A binder for this site has to cover exposed aromatic and methionine side chains while also suiting the charged and polar groups around them. The surface, built from strands, loops and a stretch of helix, belongs to a bacterial restriction endonuclease domain-containing protein.

Target sequence: MQISLRKKRVNMEISQLLVPNYGRNNLEWSIDDNWIMINEFKLPKGWVNKRIDSPLYNKPLTPLLIEIPSGYPNVAPQNFYAEQKLQCGTDFITHYFDRPGSGIPSINKYTEHGWAWLCIHIKAWDNKTNFAKGDNLLTICKLIFDILSDKRNARRNFYG

The first reference was a helical minibinder of 64 residues: MTEEERKKELARLMKRARKSNDEDVQQAIYDVEKEVAKNGSKESRILFAMLKSVLRGKGFKKIN

The two are predicted to dock like this:
Amino acid sequence: MQISLRKKRVNMEISQLLVPNYGRNNLEWSIDDNWIMINEFKLPKGWVNKRIDSPLYNKPLTPLLIEIPSGYPNVAPQNFYAEQKLQCGTDFITHYFDRPGSGIPSINKYTEHGWAWLCIHIKAWDNKTNFAKGDNLLTICKLIFDILSDKRNARRNFYG
Amino acid sequence: MTEEERKKELARLMKRARKSNDEDVQQAIYDVEKEVAKNGSKESRILFAMLKSVLRGKGFKKIN
């Protein structure tokens, strides 16, 4: 089977960027099914996992699933999922959809299985042939962390 | 099993496995892993990966 340029690039980003930053034992992925999971993704200060039946209960951690689009790297990832019942103080959280009610299918896709959709609007996507010098899977993970750290920036990015 | 039935079973097992690690639940997870690997869609395989992630550290010996 011939390996596509997308699959080859994703493989290199995992081995050269994600593994050094998150640890091999903290990563799961499928090149053929176009997803990556960080089993214990660190949440910013103020967040806590309050899902009582989760092994991450009371920790600032969640599994994070990233779906990789078929057009990657020309198309940025658009769908990100985390565990339901994450909390950040008493604030309303506009980036975290942990129950059904939206007409957007991606938001509801895994809700019945206990997962929530993260609304991450990528304002600029600058991929380069040399992935280390442009946007990549690691810059996405860092963007997600940054957005969850600053709710004001997230609202501005999502709807202006 | 149809894909719709696989997804319903995965949802059912997610709820059961979050609450219990008894032998019947562990056997059911093992059986659905085989079914998903053999006949499942991409979405069913992602749902099983989600189940595996949630079950880490809960004493499920049949999950790799």
């Amino acid at each position: 089977m011939q390996i596509s340029l997308r699959k080859k690039r994703v493989n290199m980003e995992i081995s050269q960027l994600l593994v050094p930053n998150y640890g091999r034992n903290n990563l799961e992925w499928s090149i053929d099914d176009n997803w990556i999971m960080i089993n214990e993704f660190k949440l910013p200060k103020g967040w806590v996992n309050k899902r009582i039946d989760s092994p991450l209960y009371n920790k600032p951690l969640t599994p994070l699933l990233i779906e990789i689009p078929s057009g990657y790297p020309n198309v940025a990832p658009q769908n990100f999922y985390a565990e339901q019942k994450l909390q950040c103080g008493t604030d309303f959280i506009t980036h975290y959809f942990d129950r059904p009610g939206s007409g957007i299918p991606s938001i509801n896709k895994y809700t019945e299985h206990g997962w929530a959709w993260l609304c991450i609007h990528i304002k600029a996507w600058d991929n380069k042939t040399n992935f280390a010098k442009g946007d990549n899977l690691l810059t996405i993970c860092k963007l997600i962390f940054d957005i969850l750290s600053d709710k004001r920036n997230a609202r501005r990015n999502f709807y202006g | 099993m149809t894909e719709e039935e696989r997804k319903k079973e995965l949802a059912r097992l997610m709820k059961r496995a979050r609450k219990s690690n008894d032998e019947d639940v562990q056997q059911a997870i093992y059986d659905v892993e085989k079914e998903v690997a053999k006949n499942g869609s991409k979405e069913s395989r992602i749902l099983f990966a989600m189940l595996k992630s949630v079950l880490r550290g809960k004493g499920f010996k049949k999950i790799n």

All structures and binding effects here were predicted by computation, so experiments might show otherwise.

## Design 1

I46→Y + R56→S was predicted to weaken binding greatly. In the reference, helix 3 rested I46 against target W35 and Y110, and R56 against target N39. The variant could not be placed reliably. Tyrosine may have crowded the aromatic patch, but neither change was tested alone.

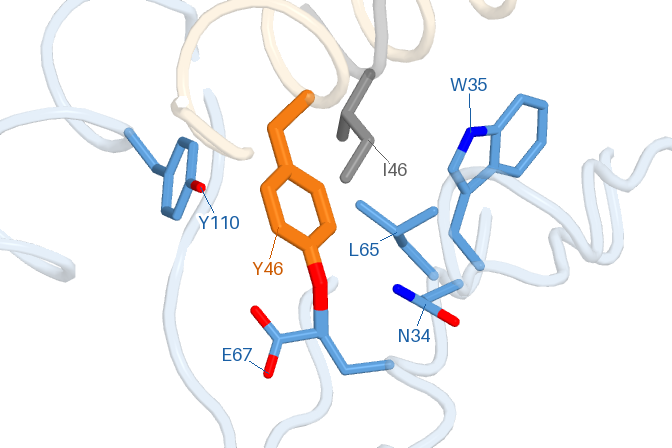
I46→Y near target W35, L65 and Y110, with the old side chain gray, the new one orange and target residues blue. Each close-up shows one of several predicted models, with close polar atoms joined by dashes; the description keeps to bonds found in a majority of the models.

## Design 2

K7→N + M50→W was far inferior by the score. Binder K7 had formed a backbone hydrogen bond with target H113, while M50 lay among target Y81, Y110 and W115. No dependable pose emerged, perhaps because a rigid indole could not fit where flexible methionine had.

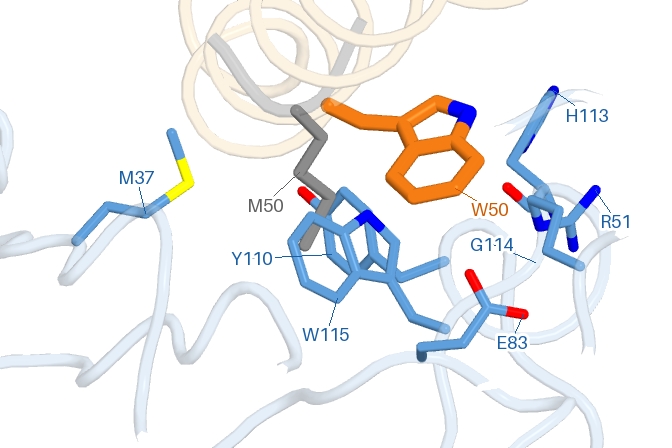
M50→W among target M37, Y110, H113 and W115.

## Design 3

L10→H + L47→W was expected to give a much weaker binder. Binder L10 had only grazed target H113, whereas L47 sat against target Y110 and H113. The new binding mode was uncertain. Excess bulk at 47 or added polarity in helix 1 could have been responsible.

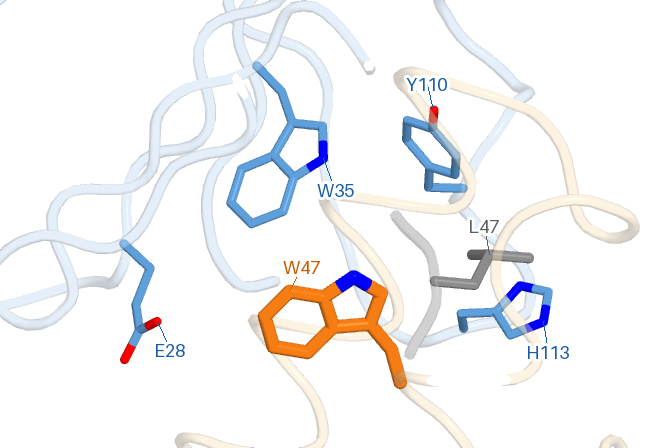
L47→W laid onto the reference pose, near target W35, Y110 and H113.

## Design 4

A49→F + V54→W was far inferior to the reference by the score. On helix 3, A49 had lain against target W35, and V54 had brushed target P55 and E83. The large rings may have held the helix off the surface, though there was no trustworthy pose to confirm this.

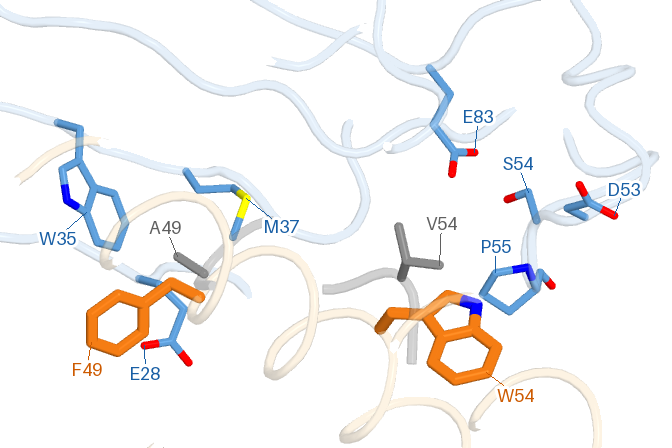
A49→F + V54→W near target W35, M37, P55 and E83.

## Design 5

A49→Q alone was predicted to weaken binding sharply. With the alanine facing target W35 replaced, the complex became uncertain. Since both phenylalanine and glutamine add bulk, the likely explanation was limited room beside that tryptophan.

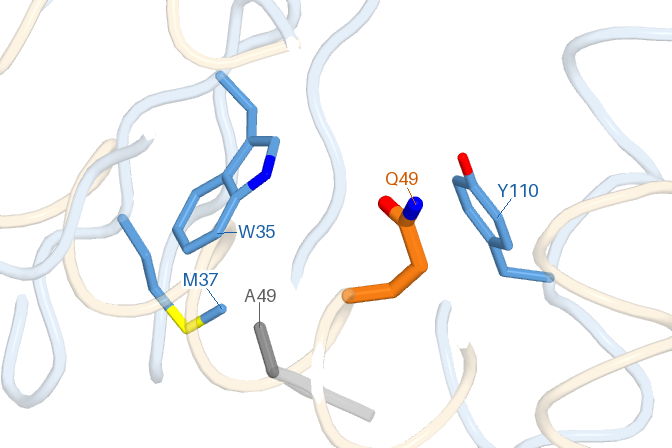
A49→Q overlaid on the reference pose, with target W35, M37 and Y110.

## Design 6

With L47→A + S53→P, the design was expected to be a far weaker binder. Binder A47 still reached target Y110 but lost H113. Binder S53 had touched target M37 and hydrogen-bonded to N39, whereas proline only skimmed N39 and P55 and may have distorted helix 3. Elsewhere, binder L10 replaced M14 against target H113, binder R18 lost its packing with target R51 and its salt bridge to E83, and binder R56 paired with target E28.

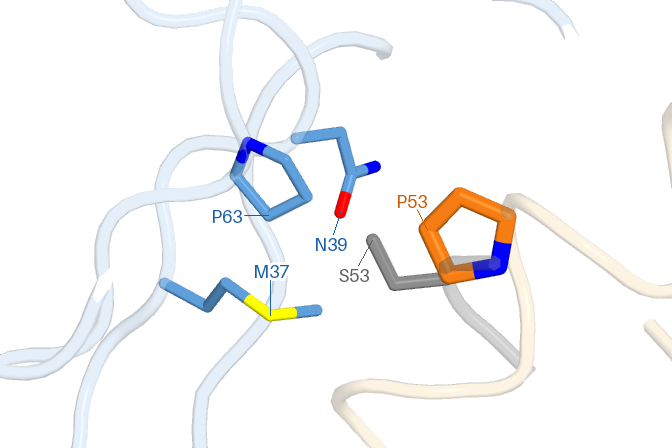
S53→P beside target M37, N39 and P63.

## Design 7

R18→I was inferior by the score. This helix 1 arginine had formed salt bridges with target D53 and E83, despite lying against the positive target R51. Isoleucine touched target P55 instead, and the pose shifted, taking binder M50 off target Y81 and Y110. New salt bridges from binder K42 to target E67 and binder R56 to target E28 apparently did not compensate.

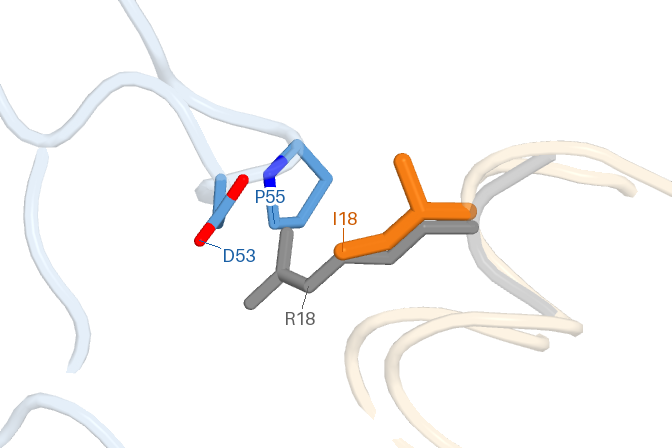
R18→I near target D53 and P55, with the old binder laid onto the new pose.

## Design 8

A11→I was predicted to weaken binding. On helix 1, alanine had scarcely reached target E112 and H113, while isoleucine settled against H113. The added contact did not explain the decline.

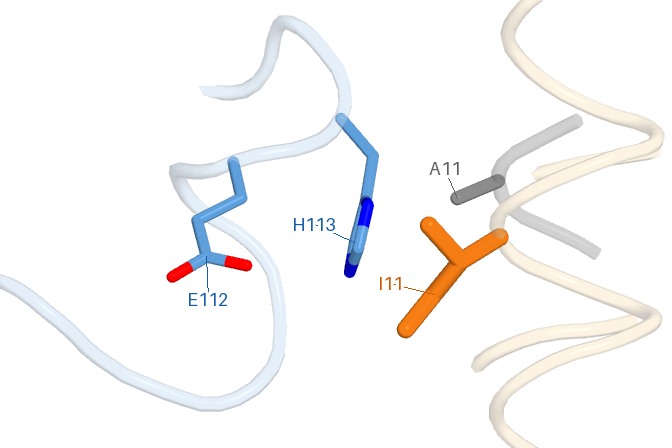
A11→I beside target E112 and H113.

## Design 9

S53→D was expected to make a much weaker binder. The serine had met target M37 and N39, and the aspartate variant had no reliable placement. Burying a negative charge beside methionine, on an already acidic surface, was plausibly costly.

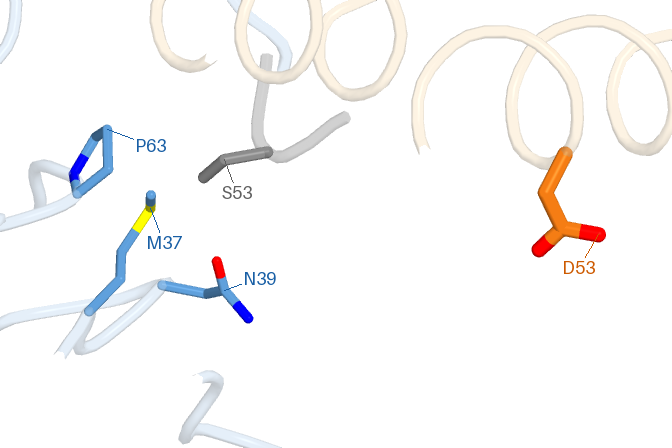
S53→D superimposed on the reference pose, near target M37, N39 and P63.

## Design 10

K42→Y + E43→Q proved far inferior by the score. Binder K42 had leaned on target D33 and hydrogen-bonded to its backbone, while binder E43 lay against target K109 and Y110. The pose became uncertain. Removing these charges may have spoiled the electrostatic match at the start of helix 3.

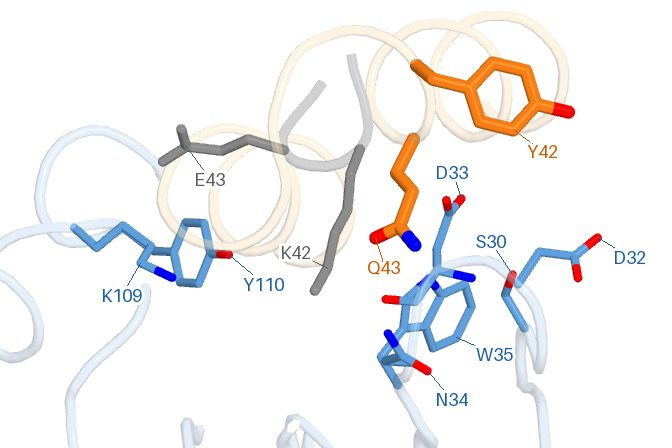
K42→Y + E43→Q laid onto the reference pose, near target D33, N34, K109 and Y110.

## Design 11

L10→A + K42→R + I46→K was predicted to weaken binding severely. The original residues had lain near target H113, D33 and the W35/Y110 patch, respectively, and no convincing pose remained. A charged lysine on the aromatic patch was a reasonable suspect, although the changes were not separated.

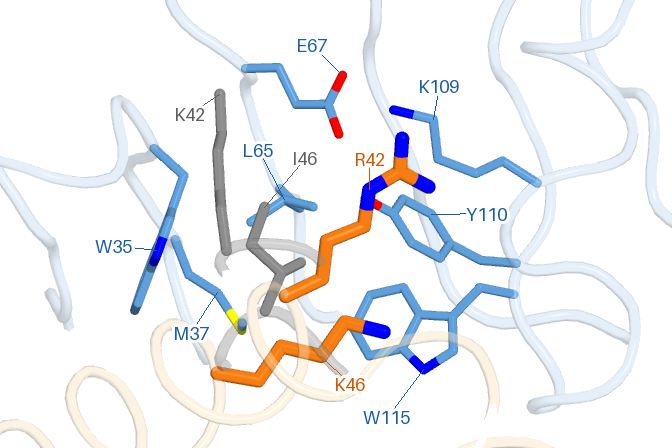
K42→R + I46→K overlaid on the reference pose, with target W35, E67 and Y110.

## Design 12

A much weaker binder was expected from E43→F + I46→T + L47→K. Together, the original side chains had covered target W35, K109, Y110 and H113. The variant's position was unresolved, possibly because threonine and lysine stripped helix 3 of much of its hydrophobic face.

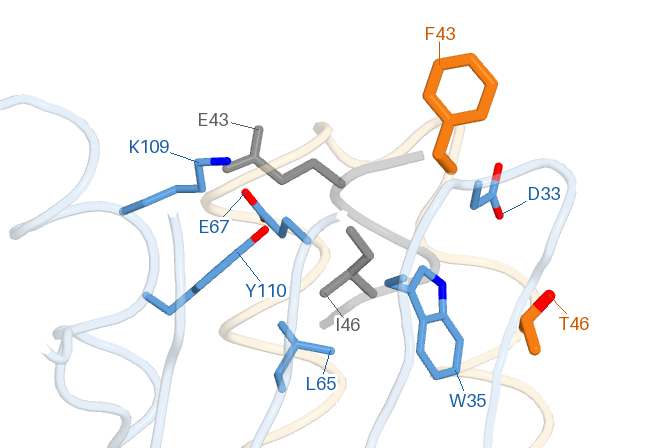
E43→F + I46→T laid onto the reference pose, near target W35, K109 and Y110.

## Design 13

E43→M + I46→E + V54→I was greatly inferior by the score. Binder E43 had adjoined target K109, binder V54 had lightly touched target P55, and the variant lacked a credible pose. Glutamate probably suited target W35 and Y110 poorly. Every replacement of binder I46 had fared badly, though always alongside other changes.

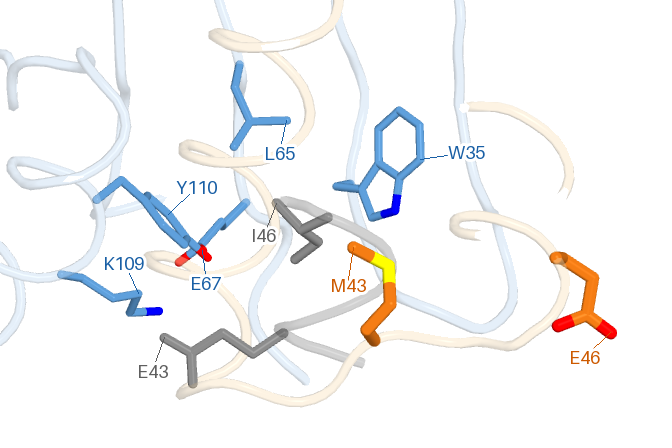
E43→M + I46→E superimposed on the reference pose, with target W35, E67, K109 and Y110.

## Design 14

A11→T + K15→N was expected to yield a weaker binder, leaving the starting design as the reference. Threonine pressed against target H113 and hydrogen-bonded to it, while binder position 15 had no consistent target contact before or after. These contacts left the result unexplained, although both new residues generally favor helices less than those they replaced.

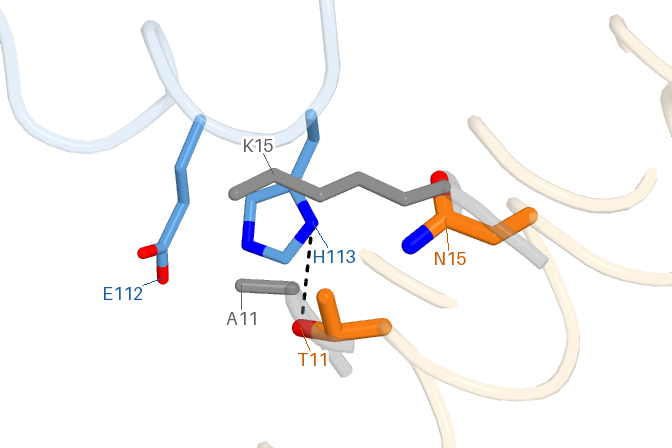
A11→T + K15→N with target E112 and H113.

## Design 15

G57→A was predicted to strengthen binding and became the reference. Glycine had made no lasting contact, whereas the alanine methyl met the target loop at P55 and L56. Binder R56 also left target N39 for a salt bridge with E28. Alanine probably filled a small gap and may have steadied helix 3.

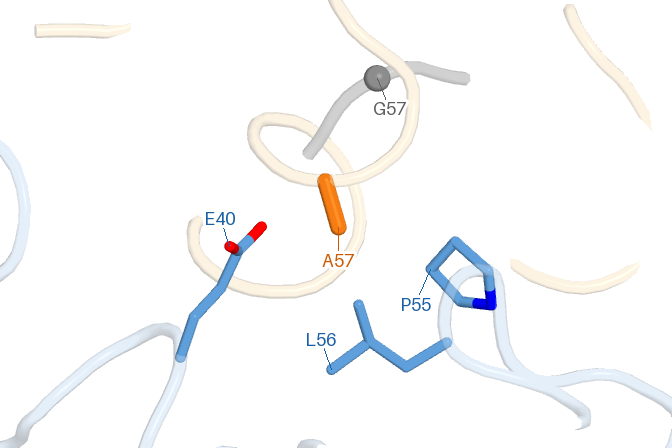
G57→A beside target E40, P55 and L56.

## Design 16

E33→A + L51→I + S53→N was superior by the score, and all three changes were carried forward with A57. Binder positions 33, in helix 2, and 51 had no regular target contact in either form. Binder N53 hydrogen-bonded to the backbone of target N39 and touched P63 in place of M37. Binder K42 gained a salt bridge to target E67, binder I46 reached target L65, and binder R18 eased off target R51. A neutral amide may have suited this polar spot, but its contribution was not isolated.

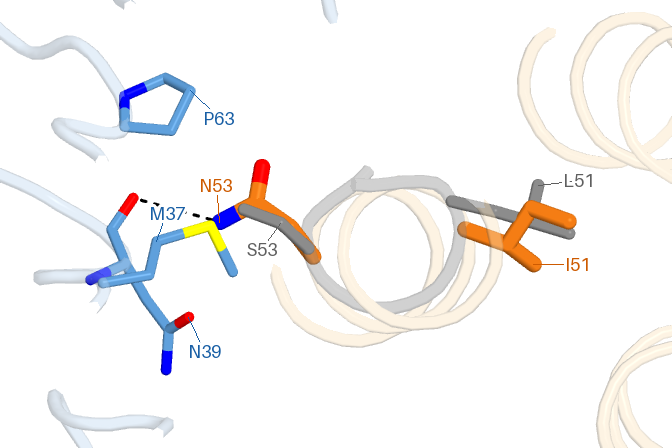
L51→I + S53→N with target M37, N39 and P63.

## Design 17

K42→R + L47→I was expected to give a stronger binder than design 16, and both changes were kept. Arginine retained lysine's contacts with target D33 and E67 and added a hydrogen bond to the N34 backbone, despite approaching the positive K109. Binder I47 touched target Y110 and H113, where the reference's leucine had reached only H113.

Binder E43 traded contact with target Y110 for a salt bridge to K109. Binder A11 met target E112 and binder N53 met target M37, while binder I46 lost target L65. Either change could have driven the gain, which suggested that arginine had not been the main problem in design 11.

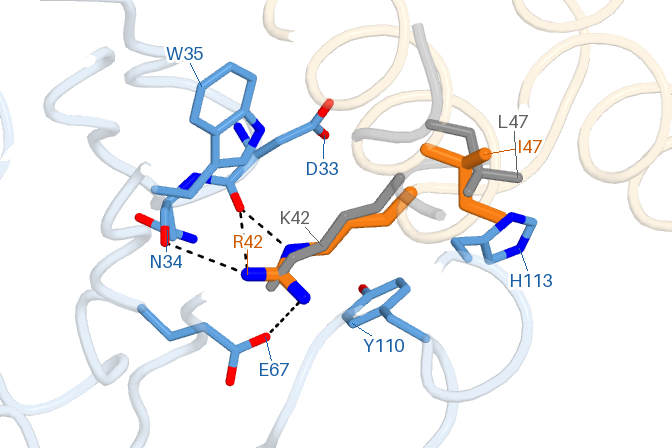
K42→R + L47→I near target D33, N34, E67, Y110 and H113.

## The resulting binder

Design 17 was the best overall, far superior to the start by the score, and its interface was modelled with confidence. It carried E33→A + K42→R + L47→I + L51→I + S53→N + G57→A.

Final sequence: MTEEERKKELARLMKRARKSNDEDVQQAIYDVAKEVAKNGSRESRIIFAMIKNVLRAKGFKKIN

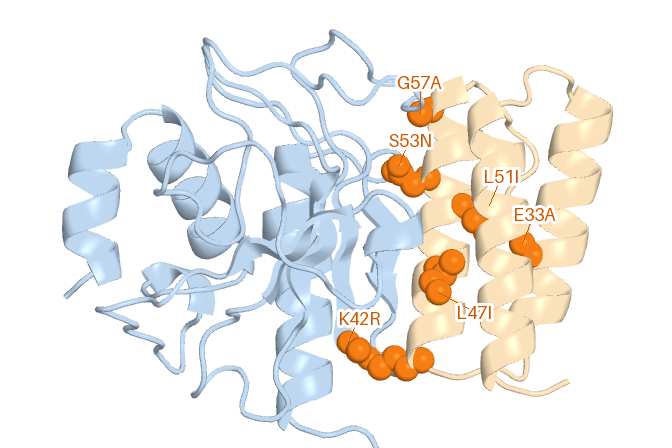
The whole final complex, with the target pale blue, the binder pale orange and side chains that differ from the start as orange spheres.

## What the predictions favored

The predictions favored a moderately sized hydrophobic face on helix 3, with I46, I47 and M50 covering target W35, Y110, H113 and W115. Alanine suited the close approaches: binder 49 at target W35, binder 57 at target P55 and binder 11 at target E112. Binder position 53 did best with a neutral hydrogen-bonding side chain facing target N39.

Complementary charges surrounded this core. Binder R18 paired with target D53 and E83, and binder R42, E43 and R45 with target E67, K109 and D33, respectively. Binder K52 and R56 both paired with target E28.

Single changes to the binder argued against enlarging A11 or A49, making R18 hydrophobic, or placing an acid at 53. Combined changes argued less directly against large aromatics or charges in the hydrophobic face, and against proline in helix 3. The predicted gains came from modest changes that preserved that face and refined the contacts around it.